Editing a minibinder against a bacterial acyl-CoA thioester hydrolase

The surface covered by the binder comprised an exposed strand of the target, a neighbouring helix and the loops around them. The target was a bacterial acyl-CoA thioester hydrolase, possibly one domain of it, and the binder was 67 residues long. All structures and outcomes reported here were computed, and remain plausible predictions untested by experiment.

Target sequence: MTGGAAAEDNVTLRQRVREEWIDYNGHLSEAYYVLIFGYATDALMERVGLDTAYRQRTGCSLYTVEGHVRYLNEVACGTEVEVVTRVLDVGSKKLRLCHEMWRGGTLAATEELMALHVDQAQGAAVGFDTATAERLSAMVAELPEYAGRSIG

Starting binder sequence: GAKGQELTFVYGKDKKYEKVDFNKFPVKLTYESSVKEEYAREQLEEQAEFFRKLGAKNVITTLKKVN

Here is the predicted structure of the unmutated complex.
Amino acid sequence: MTGGAAAEDNVTLRQRVREEWIDYNGHLSEAYYVLIFGYATDALMERVGLDTAYRQRTGCSLYTVEGHVRYLNEVACGTEVEVVTRVLDVGSKKLRLCHEMWRGGTLAATEELMALHVDQAQGAAVGFDTATAERLSAMVAELPEYAGRSIG
Amino acid sequence: GAKGQELTFVYGKDKKYEKVDFNKFPVKLTYESSVKEEYAREQLEEQAEFFRKLGAKNVITTLKKVN
Repeated sequence: MTGGAAAEDNVTLRQRVREEWIDYNGHLSEAYYVLIFGYATDALMERVGLDTAYRQRTGCSLYTVEGHVRYLNEVACGTEVEVVTRVLDVGSKKLRLCHEMWRGGTLAATEELMALHVDQAQGAAVGFDTATAERLSAMVAELPEYAGRSIG
Repeated sequence: GAKGQELTFVYGKDKKYEKVDFNKFPVKLTYESSVKEEYAREQLEEQAEFFRKLGAKNVITTLKKVN
């Protein structure tokens, strides 16, 4: 029994690259890789219940505090990219994620990030509730070779 | 890797996040690049503008050229 469970625990975002994101060379501008990765973080947050309703009820949200992006391959206008998000580690108040941006079978970029669960009124990190922590922990994936080397 | 470009971004002071005032401390962007300096600076400024649109009140940028 192996193989299938990890794929079901991943969050995948599909995003078509828009013309306004293209640089003068006809490729996705590097800033917009980060925008797309932000959409992928939003997709993970939706999956685990850290959505708009949660933020409105609790005043808490995830704040990305540190990240490292590797730009591996260019992406042309109109390409539909897939961003696969993996949970790398779950702390009481913080979360490590990895995003992989794929164009077809080619890895275009990666992002490893650390986010804090912050109470916006206090301006401070606070613990995840039990249900959210359990959902995140159930998604923890095997670390990719490149993870954990650049954030710190 | 044909690209060799990497971006690191850090909010807060010295990576101690539990009592961080996100409105007080800058976000630090470090961009490592092997491409022409003019292009690298344009990319770094676009990244800085992206973080400003997200609400960063002070963005500090560093360009590191990689051979």

Initially, the binder's first strand paired with the target's backbone from V65 to Y71, while its helix lay against target residues S29 to L35. Each trial edited the best design so far, called the current lead, and was compared with it.

Trial 1 made the edit P26S in the binder's second strand, where the proline had no lasting contact with the target. Owing to this edit, the predicted complex weakened greatly. The variant could not be placed reliably on the target, a result the contacts did not explain.

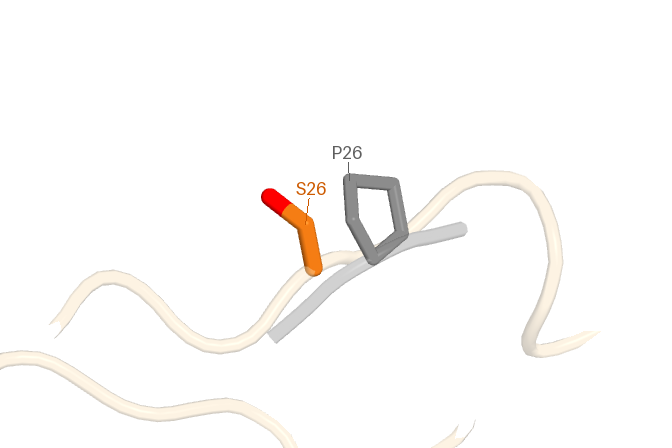
P26S laid onto the earlier pose, with the old side chain gray and the new one orange; target residues, blue in these close-ups, are too distant to appear. These views use one predicted model apiece and draw its polar contacts as dashes; a bond that most other predictions lack is treated as absent in the text.

Trial 2 tested Q47N in the binder's helix. The glutamine lay against target A31 and hydrogen-bonded to Y71 and the backbone of E30. With this edit, predicted binding got worse. No dependable pose emerged; asparagine may have been too short to keep those bonds and too polar to compensate through packing.

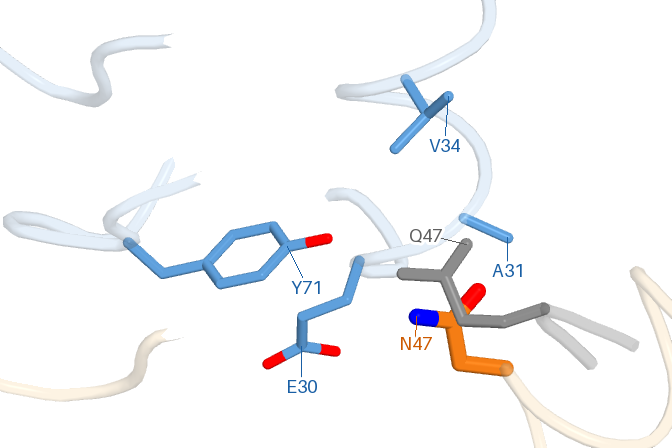
Q47N with target E30, A31, V34 and Y71.

Trial 3 combined K3E and Q5H. Binder K3 only grazed target Y71, L72 and N73, whereas Q5 rested on Y71 and paired with its backbone. The edits pushed predicted binding sharply downward. The pose became uncertain, and the charge reversal could not be separated from the ring introduced into the paired strand.

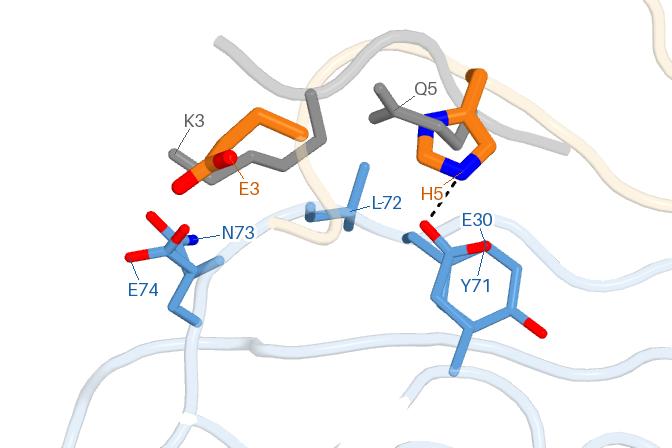
Q5H and K3E with target E30 and Y71 to E74.

Trial 4 joined K3T, at the same lightly touching position, with F50D, where the binder's phenylalanine lay on target V34 and L35. The variant was predicted to fall far short of the current lead. Its placement was unresolved. A carboxylate probably suited that hydrophobic patch poorly, although K3T may have contributed.

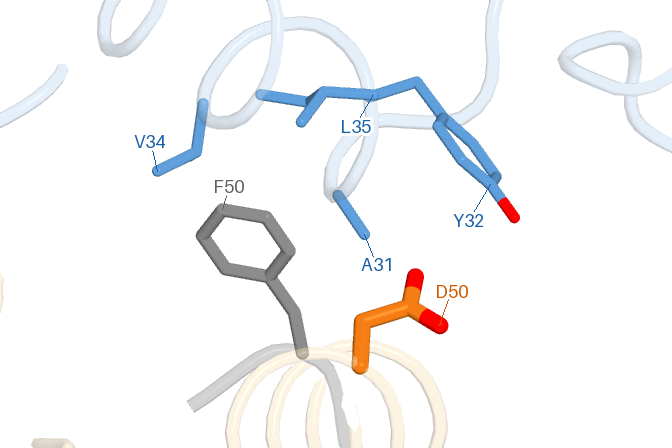
F50D laid onto the earlier pose, with target A31, Y32, V34 and L35.

Trial 5 introduced Y17F in a binder loop, where the tyrosine contacted target V65 and L116 and hydrogen-bonded to E66. As a result, the modelled complex weakened. No reliable pose was found. Since phenylalanine lacks only the hydroxyl, the bond to E66 probably mattered.

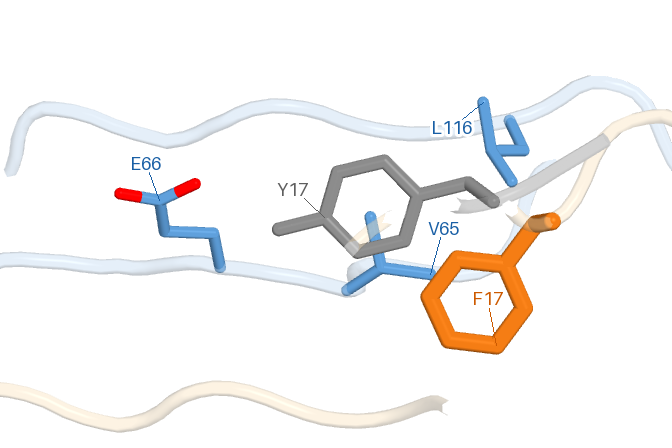
Y17F with target V65, E66 and L116.

Trial 6 changed the next loop residue by E18Q. The glutamate had brushed target K93, A124 and A125. Here, expected binding got worse. The binder's position was uncertain; a lost attraction to K93 was conceivable, but such faint contacts offered little explanation.

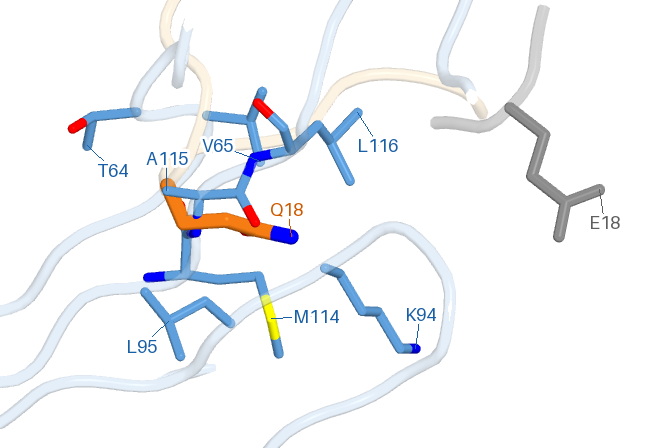
E18Q laid onto the earlier pose, with target residues including V65, K94, M114 and L116.

Trial 7 applied Y17L to the tyrosine that met target V65, L116 and E66. The edit drove predicted binding far downward. Again there was no trustworthy pose. Leucine fared worse than phenylalanine, suggesting that the broad aromatic ring contributed alongside the hydroxyl.

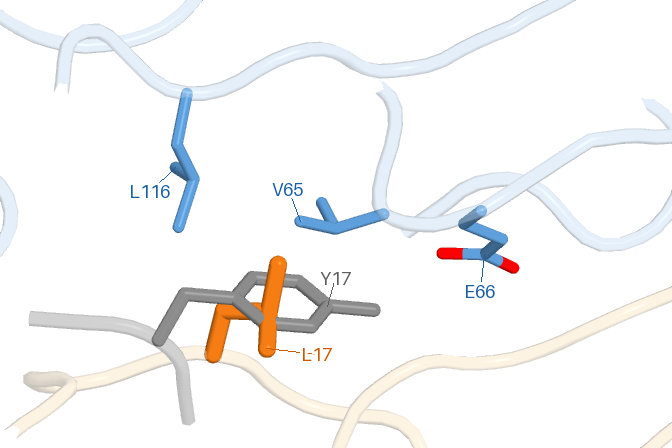
Y17L with target V65, E66 and L116.

Trial 8 made T8G in the binder's first strand, where threonine had marginal contact with target G67 and H68. The variant's modelled binding underperformed the current lead. It lacked a settled pose, perhaps because flexible glycine loosened a strand that β-branched threonine had helped keep extended.

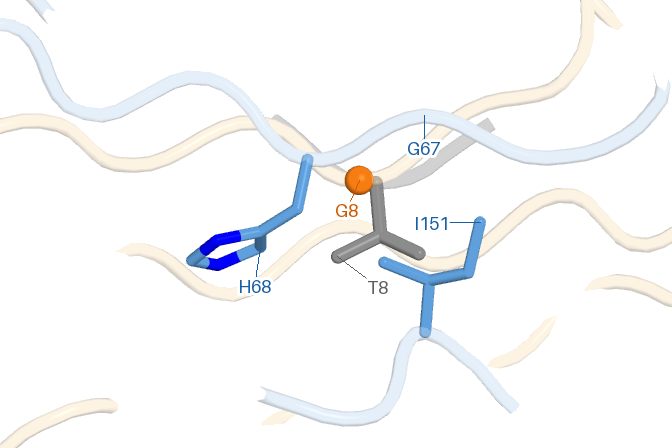
T8G with target G67, H68 and I151.

Trial 9 tested Q47L, replacing the glutamine that touched target A31 and hydrogen-bonded to E30 and Y71. Owing to this edit, the predicted complex strengthened greatly. Leucine lay against E30 and A31 without those bonds. Elsewhere, binder Q43 gained a hydrogen bond to E30, while binder Y31 lost contact with it. Given the asparagine result, this site appeared to prefer nonpolar packing to an amide. Q47L was carried forward.

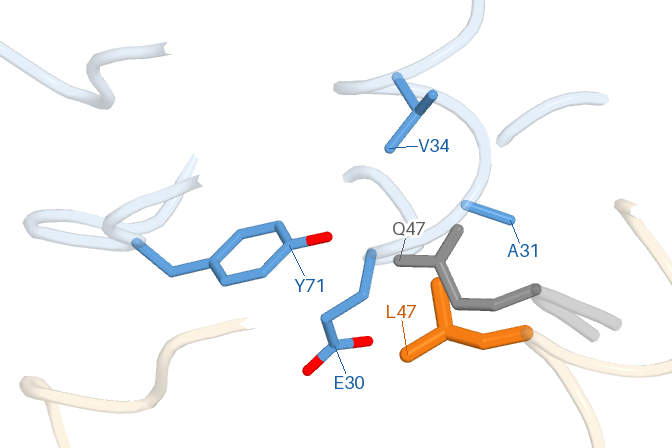
Q47L with target E30, A31, V34 and Y71.

Trial 10 combined F25L and P26S in the binder's second strand, where neither original residue held any steady contact. With this pair, predicted binding got much better. The new residues also stayed clear of the target, but binder K19 paired with the backbone of target G123, F22 settled against G123, and N23 hydrogen-bonded to Y63. The preceding loop may have shifted. P26S alone had been damaging in the starting design, so its effect seemed to depend on context, but neither edit could be credited separately. Both were retained.

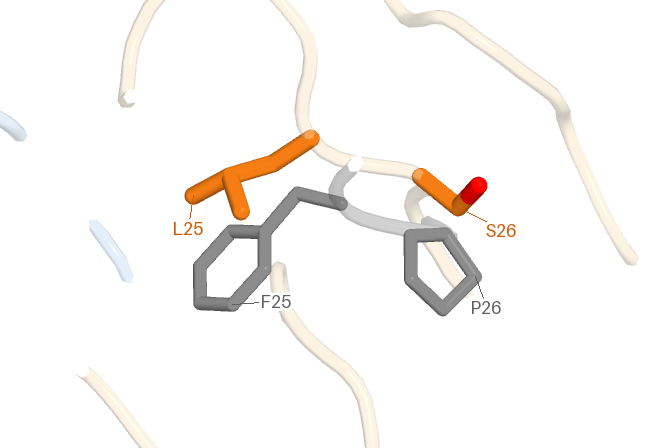
F25L and P26S, with no target residue near enough to draw.

Trial 11 paired A2I with L7E. In the current lead, binder A2 nestled against target E30, Y33 and Y71 and bonded to the backbone of E74, while L7 touched V69 and paired with its backbone. The edits pushed expected binding steeply downward. No pose could be assigned with confidence. Isoleucine may have crowded the alanine's niche, or glutamate may have brought charge into a nonpolar contact.

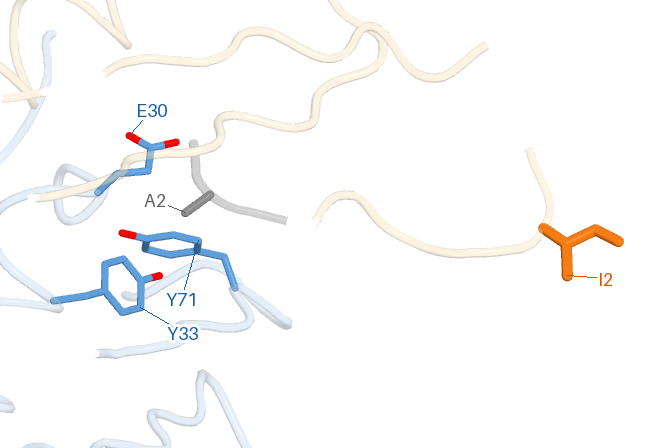
A2I laid onto the earlier pose, with target E30, Y33 and Y71.

Trial 12 made K53E in the binder's helix, at a lysine without persistent target contact. The variant's predicted binding paralleled that of the current lead. Glutamate was equally uninvolved, which probably explained the tolerance of reversed charge. The edit was not kept.

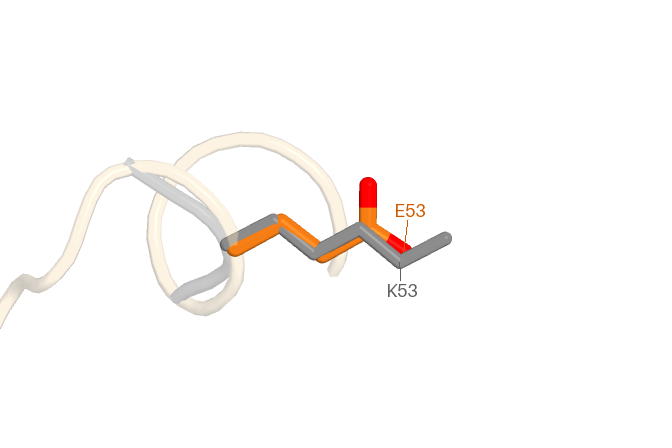
K53E, with no target residue near enough to draw.

Trial 13 introduced K36P in the loop before the binder's helix, where lysine made no regular contact with the target. With the substitution, the modelled complex strengthened. Proline made no such contact either, but binder A2 and K3 gained backbone hydrogen bonds to target E74, and K3 rested on L72. Meanwhile, binder K15 lost its salt bridge to E66, and the G123 contacts disappeared. Proline may have stiffened the loop, an indirect effect the contacts could not establish. K36P joined the current lead.

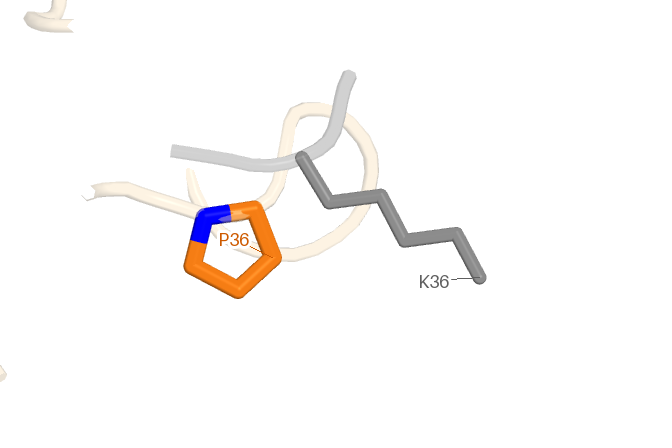
K36P, with no target residue near enough to draw.

Trial 14 combined E6D and F9Y in the first strand. Binder E6 lay on target H68 and R70 and hydrogen-bonded to H68; F9 covered T64, E66 and G67 and paired with the backbone of G67. In this case, predicted binding stayed about where it was. Aspartate kept the packing but lost the hydrogen bond, while tyrosine preserved the old contacts and added a bond to target E111. The changes may have offset each other, and neither was adopted.

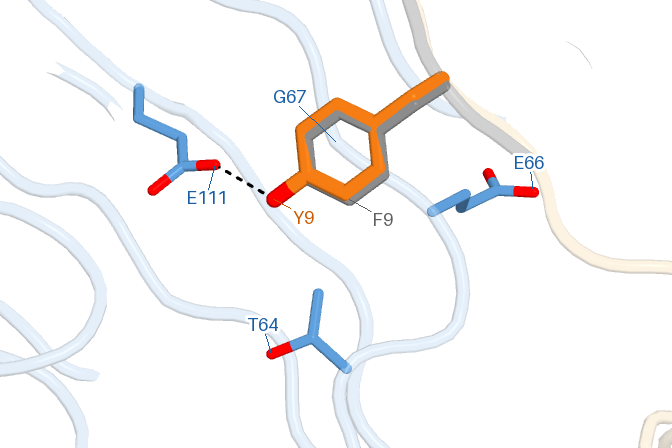
F9Y with target T64, E66, G67 and E111.

Trial 15 tested L29W with E42V. Binder L29, in the second strand, skimmed target Y71, and E42, in the helix, skimmed Y24. The edits moved expected binding in neither direction appreciably. Tryptophan packed against Y71, whereas valine made no lasting contact. The binder's N-terminus gained backbone hydrogen bonds from G1 to target E74 and from A2 to E30, but A2 lost Y33, and both A2 and K3 lost bonds to E74. This looked like an even exchange, and the current lead stood.

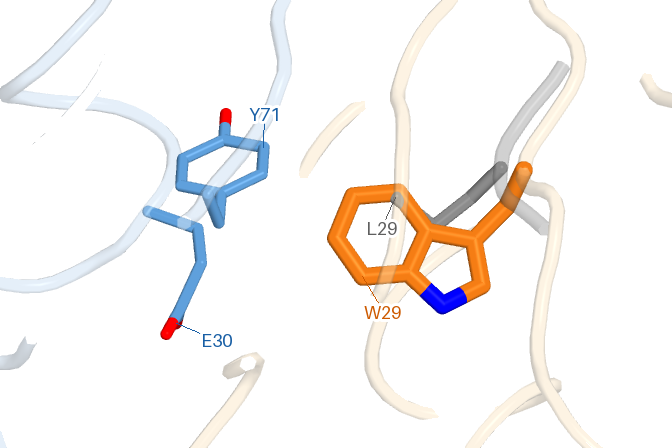
L29W with target E30 and Y71.

Trial 16 made G1K at the binder's N-terminus, where glycine lightly touched target N25, H27, E30 and E74. The variant's computed binding roughly matched the current lead's. Lysine only grazed E30 and E74, perhaps being too mobile to form a salt bridge, and was not retained.

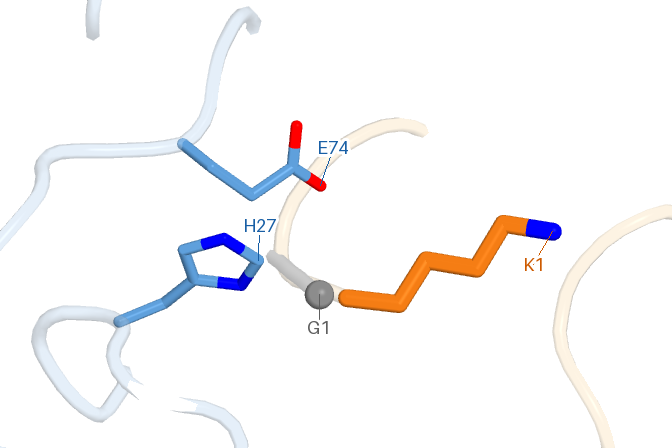
G1K with target H27 and E74.

The best design overall was that of trial 13, carrying F25L, P26S, K36P and Q47L. It was predicted to bind far better than the start, with a confidently modelled interface.

Final binder sequence: GAKGQELTFVYGKDKKYEKVDFNKLSVKLTYESSVPEEYAREQLEELAEFFRKLGAKNVITTLKKVN

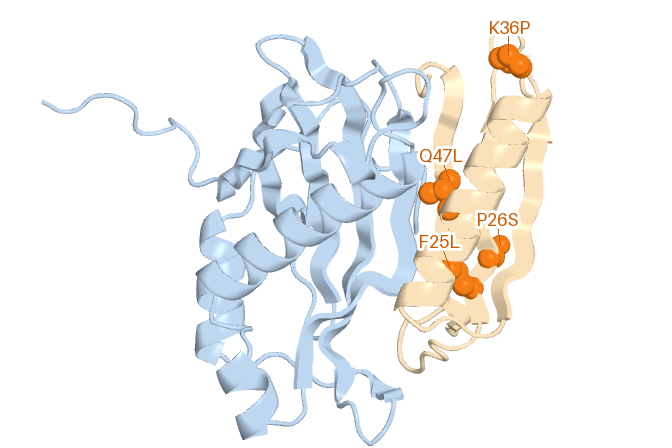
The final complex, with the target pale blue, the binder pale orange and the side chains that differ from the start as orange spheres.

For this target, the predictions favored a binder strand paired with V65, G67, V69 and Y71 through binder positions 11, 9, 7, 5 and 4. Along it, the best design kept a strand-forming threonine at 8, an aromatic ring at 9, and a nonpolar leucine at 7, with a small alanine at 2 ahead of it. Binder position 17 favored tyrosine, offering a ring to target V65 and L116 and a hydrogen bond to E66. On the binder's helix, leucine at 47 and phenylalanine at 50 covered target A31, V34 and L35, flanked by polar residues bonding to S29 and E30.

The predictions argued against glycine at binder position 8, an amide at 47, neutralizing E18, and removing the hydroxyl or ring at 17. Acidic residues at 7 and 50 and extra bulk at 2 were also suspect, although tested only in pairs. Added contacts did not by themselves ensure better predicted binding, while the gains from editing positions 25 and 26 together, and 36, suggested that residues shaping the binder mattered even without touching the target.